# Shaping a nanobody against a ClpS-domain protein

The target is a protein containing the core domain of the adaptor ClpS, from the Bacteroidota/Chlorobiota group. The binder is a 119-residue nanobody.

Target sequence: MEEVKTFSGSGTGQDVERKLILFNSNHFWEEVITQLQKATGFDLVHCEQIAIIAHTKGKAVVKSGDMEDLMKIESILKEINLVTKIE

Starting nanobody: QGQLVESGGGLVQPGGSLRLSCADAGSTSGFSAMAWYRQAPGKERELVARILLGAYTEYADFVKGRFTISRDNAKSTLYLQMNSLKPEDTAMYYCAREEFRPSGSEIYWGQGTRVTVSA

Co-folded model of the target and the binder:
């Protein structure tokens, strides 16, 4: 089979990229920011970007990556009952 | 209680520049963002630019890179640098302090400063 492996072959086991989605919820702004920083380790500007998109547009992508990484982040976000989904 | 005081508006030719300032004399605790809005005669007030406390910024599509929002935290002053001004930018420009709350957003408005762009 001459299936092209030019891109998938360089990172075996990482063919499927998932997305962790944060939805708007009934949380105070500072709670959301603090928990995003805790869960992701992103800097303040990045967490603000995620939070404002979720607030104004209903949902935002927190991070893309493999399932194990996203599940760890999601578990921390859910400590304060933030609404999330891995897609 | 603080009040938002805008300045820097005026009459300018197309292609010109203006720098709007907004002095936030009130407490900065408890707000999430500051923003500039504008309202042309007969139109709804619309967002121009927003800056969050951590400096994330967003702009309305019509800005197209012509305006820059910034904030000097030491002076508690919000700025809007407006370049390449067009006649359609003519409007009252309002400074706003936004508090994001669980039930939505609360907006505290300034009185506005007038910008007129005419040939």
């Amino acid at each position: 089979m001459e299936e092209v492996k030019t891109f998938s072959g360089s990172g075996t086991g990482q063919d499927v990229e998932r997305k962790l989605i944060l939805f708007n919820s009934n949380h105070f702004w500072e709670e959301v920011i603090t928990q995003l920083q805790k869960a992701t380790g992103f800097d303040l500007v990045h967490c603000e970007q995620i939070a404002i998109i979720a607030h104004t547009k209903g949902k935002a992508v927190v991070k893309s990556g493999d399932m194990e990484d996203l599940m760890k982040i999601e578990s921390i976000l859910k400590e304060i009952n933030l609404v999330t989904k891995i897609e | 209680q603080g009040q938002l005081v805008e300045s820097g508006g005026g009459l300018v030719q197309p292609g010109g520049s203006l720098r709007l300032s907004c002095a936030d004399a009130g407490s900065t605790s408890g707000f999430s963002a500051m923003a500039w809005y504008r309202q042309a005669p007969g139109k709804e007030r619309e967002l121009v630019a927003r800056i969050l406390l951590g400096a994330y910024t967003e702009y309305a599509d019509f800005v197209k890179g012509r305006f820059t929002i910034s904030r000097d935290n030491a002076k508690s002053t919000l700025y809007l640098q407006m370049n390449s001004l067009k006649p359609e930018d003519t409007a009252m420009y309002y400074c706003a302090r936004e508090e994001f709350r669980p039930s939505g957003s609360e907006i505290y408005w300034g009185q506005g400063t007038r910008v007129t762009v005419s040939a």

The target's site combines a loop, Asn24 to Phe28, with a helical surface bearing Trp29, Glu30, Leu44, Val45, Glu48, Gln49, Ile52 and His55. Every structure and outcome here is a prediction, with no affinity measurement behind it.

Both chains are numbered sequentially, without an antibody scheme. Mutated residues are always the binder's, and the partners they contact are the target's. Each round modifies the best design so far, called the reference.

## CDR2 and the surface around target Trp29

Round 1 introduces L52F/L53G/Y56I. Leu52 rests on target Trp29 and Glu48, and Leu53 grazes Glu48. Tyr56 covers Val45, Gln49 and Ile52, with a backbone hydrogen bond to Glu48. Computationally, the mutant binds less well than the starting design, which stays the reference. No reliable pose emerges, so contacts cannot explain why.

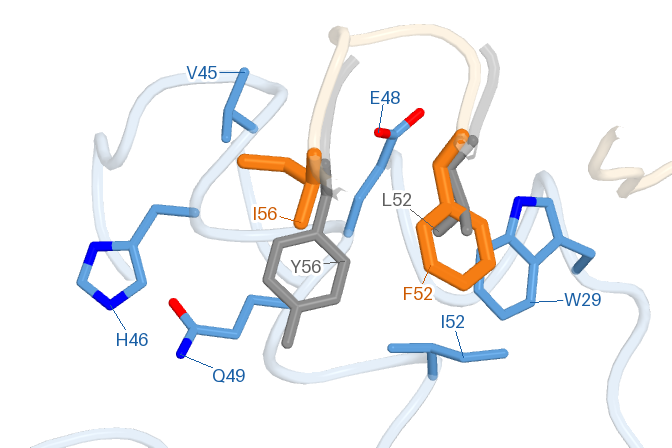
L52F and Y56I overlaid on the earlier pose, with old side chains gray, new ones orange, and target residues including Trp29, Glu48 and Ile52 blue. In every panel, a dashed line is a polar contact in that particular model; the discussion ignores those that don't recur across predictions.

Round 2 makes F31L/A33P/F100W. Phe31 and Ala33 have no steady partners, while Phe100 touches target Trp29, Ile52 and His55. The set appears favorable to predicted binding and becomes the reference.

The pose shifts. Leu31 reaches Glu30, Ile33 and Leu44, while Pro33 and Trp100 both meet Trp29, Trp100 adding a backbone-to-backbone hydrogen bond. Binder Arg101 gains Asn26 and Phe28, though Tyr56 loses its hold. Better enclosure of target Trp29 may explain the gain.

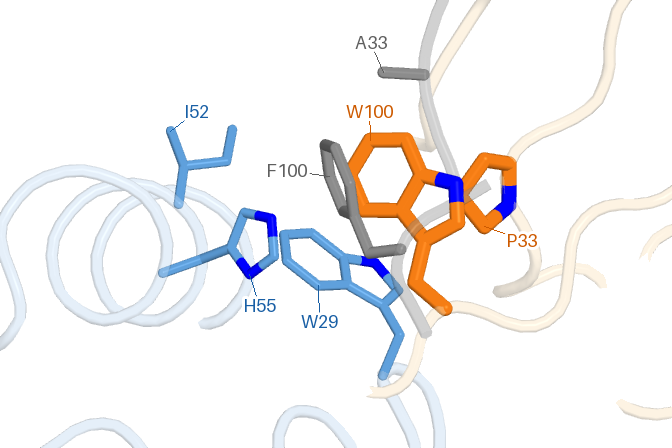
F100W and A33P with target Trp29, Ile52 and His55.

Round 3 revisits L53G/Y56I. Leu53 now leans on target Leu44 and hydrogen-bonds to Glu48 through its backbone; Tyr56 has no steady contact. The predicted effect is a large improvement, and both mutations are kept. Gly53 preserves the bond, and Ile56 finds Val45. A compact aliphatic residue may fit this pose better than tyrosine. The same pair lost in round 1, alongside L52F, so context seems to matter.

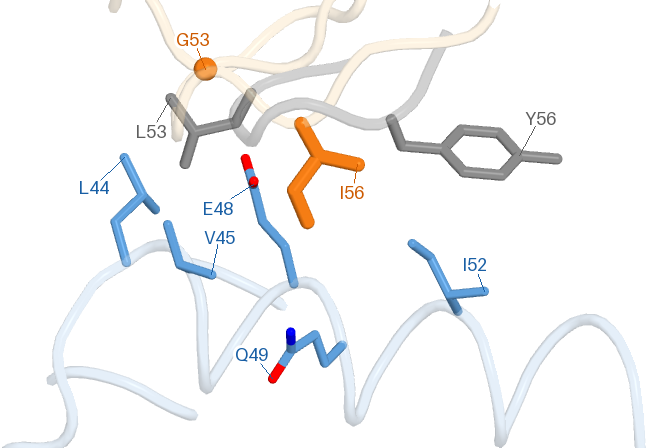
L53G and Y56I with target Leu44, Val45, Glu48, Gln49 and Ile52.

## CDR1 beside target Glu30

Round 4 brings L31K/S32M, where Leu31 lies against target Glu30 and Leu44, and Ser32 hydrogen-bonds to Glu30. The computed outcome is a steep decline. Lys31 touches Glu30, Ile33 and Thr34 and makes a backbone bond to Trp29, but forms no salt bridge. Met32 only brushes Glu30. Losing both the leucine's packing and the serine's bond plausibly contributes.

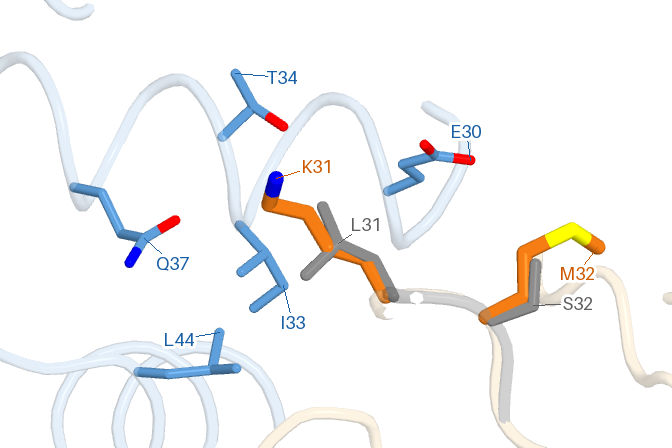
L31K and S32M with target Glu30, Ile33, Thr34 and Leu44.

Round 5, L31D/S32A/A55L/R101H, replaces the same two residues, plus Ala55, which grazes target Glu48, and Arg101, which lies on Asn26 and Phe28. Prediction places it far below the reference. There is no dependable pose to inspect, though an aspartate near target Glu30 could be repelled.

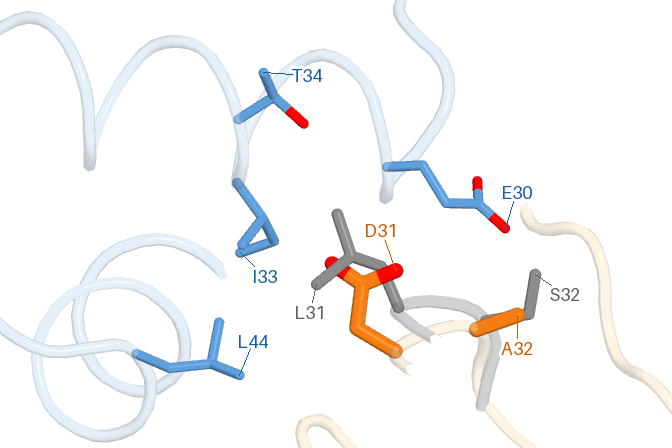
L31D and S32A overlaid on the earlier pose, near target Glu30, Ile33, Thr34 and Leu44.

## The target loop and neighboring helices

Round 6 tries L52F/P102G/S105I/E106N. Leu52 contacts target Trp29 and Glu48, Pro102 sits on Ser25 and Asn26, and Ser105 and Glu106 lack steady partners. In the calculation this binder compares favorably with the reference and replaces it.

Gly102 hydrogen-bonds through its backbone to Asn24 and His55, and to the backbones of Ser25 and His27. Glycine offers flexibility and an amide hydrogen that proline lacks, which probably helps, although its contribution is not isolated. Phe52 spans Trp29 and Ile52, Ile56 gains Ile52, and Trp100 gains His55. Binder Ser103 loses its bonds to Asn26, while Ile105 and Asn106 remain peripheral.

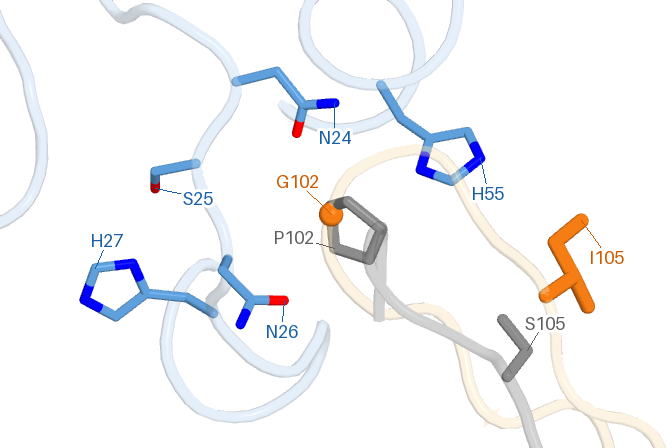
P102G and S105I with target Asn24, Ser25, Asn26, His27 and His55.

Round 7 makes S32K/E99L/W100M/S103N. Ser32 bonds to target Glu30, Glu99 rests on Phe28, Trp100 meets Trp29 and His55, and Ser103 skims Asn24 and His55. The combination looks strongly unfavorable to modelled binding. Lys32 forms a salt bridge with Glu30, and Leu99 and Asn103 keep their predecessors' partners. Met100 retains the backbone bond but loses His55, so the missing indole is a suspect.

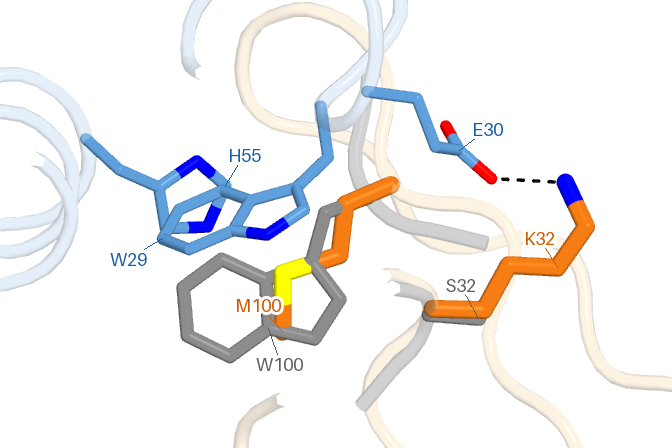
W100M and S32K with target Trp29, Glu30 and His55.

Round 8 tests P33A/I56L. Pro33 touches target Trp29, and Ile56 nestles among Val45, Glu48, Gln49 and Ile52. The effect on predicted binding is a reduction. Ala33 has no steady contact, and Leu56 keeps only Glu48 and Gln49. Both give up nonpolar partners, suggesting that side-chain shape matters here.

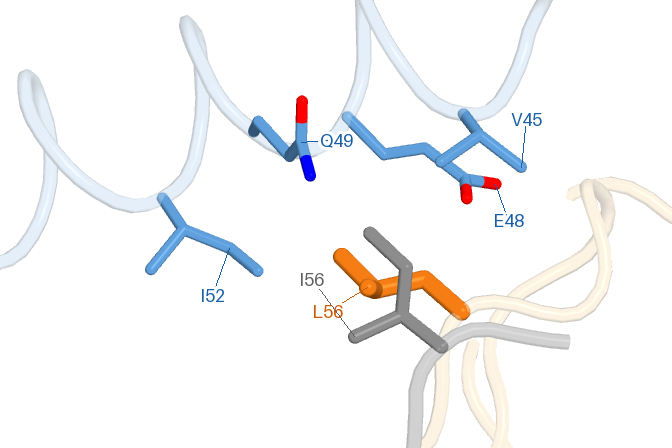
I56L with target Val45, Glu48, Gln49 and Ile52.

Round 9, P33L/W100M, changes two neighbors of target Trp29, the second also touching His55. The result is a large drop in computed binding. Leu33 and Met100 keep the same partners, including His55, so lost contacts do not explain it. The rigid rings may simply fit more snugly.

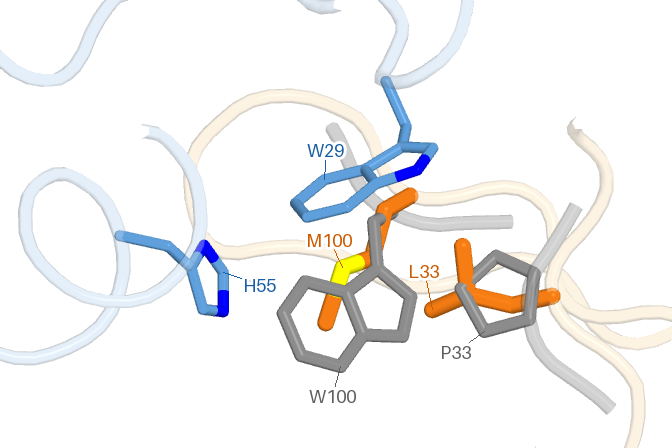
W100M and P33L with target Trp29 and His55.

Round 10 introduces S29A/S32Q. Binder Ser29 grazes target Glu30, to which Ser32 hydrogen-bonds. Prediction puts the mutant level with the reference, which is retained. Ala29 has no steady partner and Gln32 only skims Glu30, so the serine's bond appears dispensable.

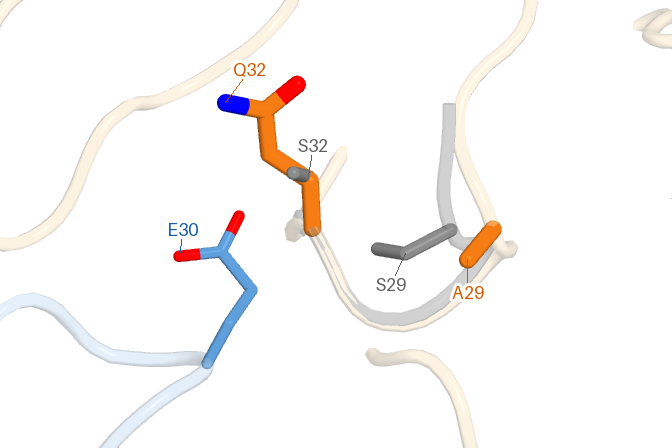
S32Q and S29A with target Glu30.

Round 11 combines S29K/F52M/W100L. Ser29 lies at the edge of target Glu30, Phe52 bridges Trp29 and Ile52, and Trp100 bridges Trp29 and His55. Computationally, this binder fares far worse than the reference. Lys29 finds no partner, Met52 and Leu100 hold only Trp29, and binder Ile56 loses Val45 and Ile52. Removing two aromatics probably loosens the central packing.

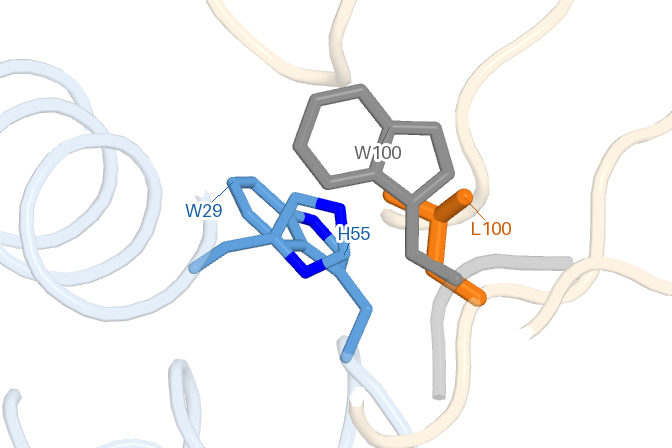
W100L with target Trp29 and His55.

Round 12 makes L31F/F52M/R101F/I105S. Leu31 contacts target Trp29, Glu30 and Leu44, and Phe52 touches Trp29 and Ile52. Arg101 bonds to Asn26 and lies on Phe28, while Ile105 grazes His55. The set seems highly unfavorable to predicted binding.

Phe31 and Met52 stay engaged, but CDR3 rearranges. Phe101 settles among target residues including Trp29, Val32 and His55, and the backbone bond to Trp29 passes from binder Trp100 to Glu99. This slip in register may cost more than the new packing returns.

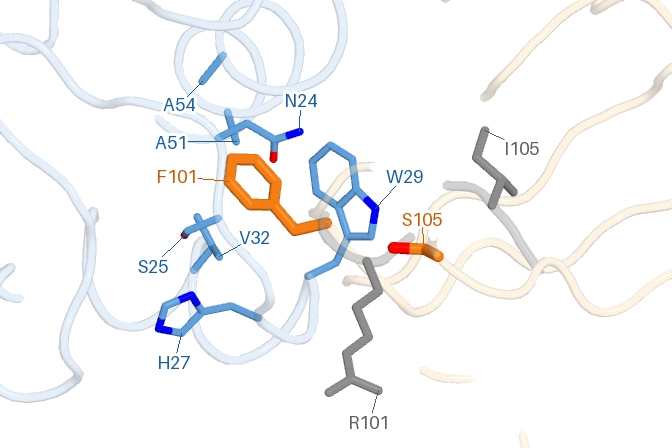
R101F and I105S with target residues including Asn24, His27, Trp29 and Val32.

## The Leu44 flank and the aromatic center

Round 13 tries G53R/A55G/I107P. Gly53 has its backbone bond to target Glu48, Ala55 brushes that residue, and Ile107 has no steady contact. The computed effect is an improvement, giving a new reference. Arg53 keeps the bond and lies against Leu44, which binder Leu31 releases. Gly55 and Pro107 add no contacts. A positive charge near Glu48 or altered loop conformations could help, but these cannot be separated.

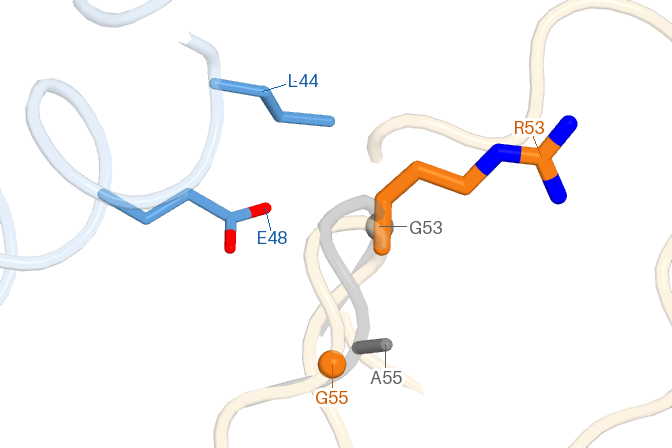
G53R and A55G with target Leu44 and Glu48.

Round 14 brings L31Y/W100Y/S103H. Leu31 contacts target Trp29 and Glu30, Trp100 contacts Trp29 and His55, and Ser103 skims Asn24 and His55. The predicted outcome is a sharp decline. Tyr31 adds a hydrogen bond to Gln37, His103 adds one to Asn24, and Tyr100 keeps the tryptophan's partners. However, binder Ser32, Arg101 and Gly102 each lose an existing bond, suggesting that the new side chains disturb their neighbors.

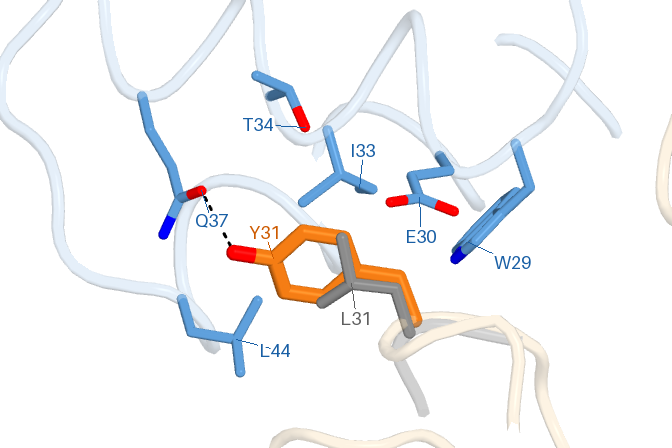
L31Y with target Trp29, Glu30, Ile33, Gln37 and Leu44.

Round 15 tests F52W/G55N/S103I. Phe52 rests on target Trp29 and Ile52, while Gly55 grazes Glu48 and Ser103 grazes Asn24 and His55. The calculation ranks it below the reference. Trp52 adds Glu48 and the other two stay marginal, but hydrogen bonds from binder Arg101 to Asn26 and from Gly102 to Asn24 disappear. A looser grip on the target loop may be responsible.

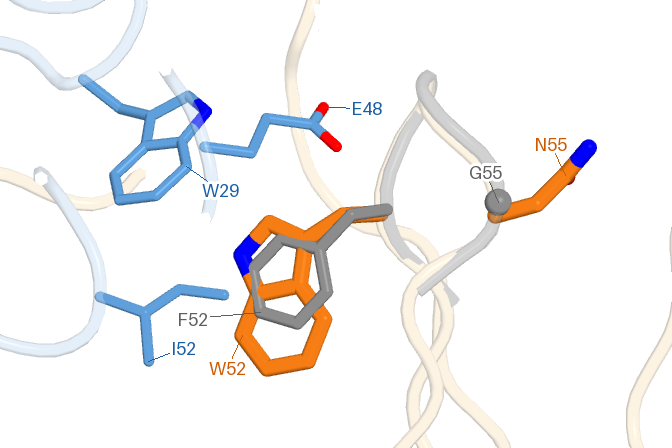
F52W and G55N with target Trp29, Glu48 and Ile52.

## CDR3 along target Phe28

Round 16 introduces E99I/R101H/G104H. Glu99 touches target Phe28, Arg101 runs along Asn26, His27 and Phe28, and Gly104 brushes His55. As modelled, the mutant binds far less well than the reference. Its pose is uncertain, so it is only a guess that histidine cannot match arginine's reach.

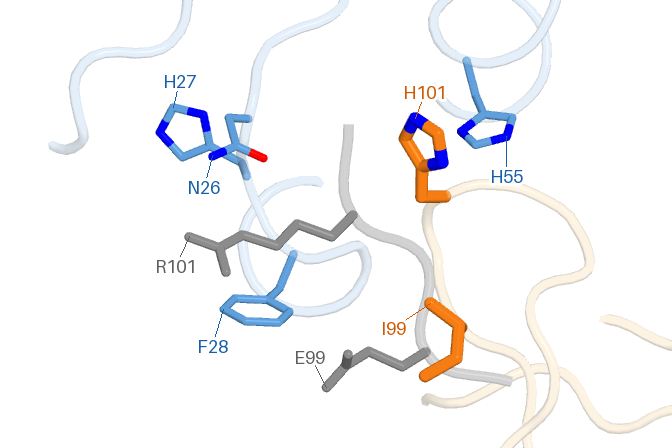
R101H and E99I overlaid on the earlier pose, near target Asn26, His27, Phe28 and His55.

Round 17 makes S29F/R53G/E99I/W100R. Ser29 has no steady partner, Arg53 engages target Leu44 and Glu48, Glu99 touches Phe28, and Trp100 meets Trp29 and His55. The combination appears unfavorable to predicted binding. Phe29 stays unengaged and Ile99 keeps Phe28, but Gly53 gives up Leu44, Arg100 gives up His55, and binder Gly102 loses its bond to Asn24. These losses probably add up.

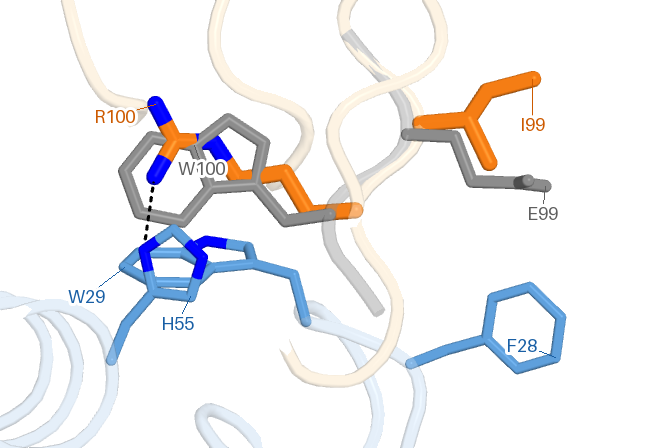
W100R and E99I with target Phe28, Trp29 and His55.

## The whole interface

The best design comes from round 13 and is predicted to bind far better than the start. It carries F31L/A33P/L52F/L53R/A55G/Y56I/F100W/P102G/S105I/E106N/I107P.

Final nanobody: QGQLVESGGGLVQPGGSLRLSCADAGSTSGLSPMAWYRQAPGKERELVARIFRGGITEYADFVKGRFTISRDNAKSTLYLQMNSLKPEDTAMYYCAREEWRGSGINPYWGQGTRVTVSA

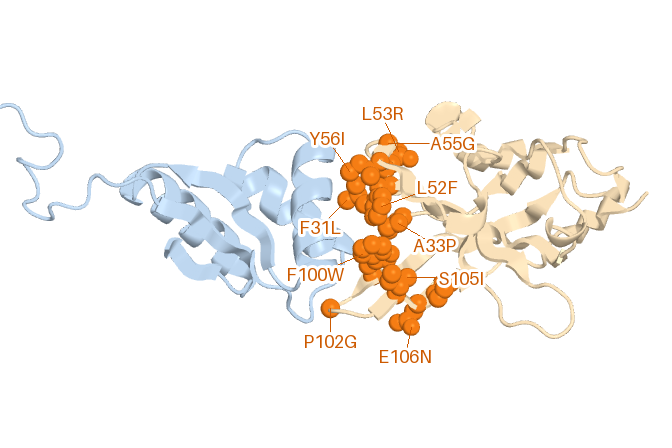
The final complex, with the target pale blue, the binder pale orange, and side chains that differ from the start as orange spheres.

The predictions favor a binder that surrounds target Trp29 with rings: proline at 33, phenylalanine at 52 and tryptophan at 100. Beside these, they favor leucine at binder position 31, a β-branched isoleucine at 56 against Val45 and Ile52, and backbone bonds from 53 and 54 to Glu48, with Arg53 covering Leu44. Along the target loop they prefer a long arginine at 101 and a glycine at 102 whose backbone is free to hydrogen-bond.

They disfavor designs that replace binder Trp100 or Arg101, put charged or aromatic residues at 31, or disturb CDR3's backbone bonds, even when new contacts appear elsewhere. Binder positions 29 and 32 look more tolerant. Since every round changes several residues, these preferences are inferred from combinations.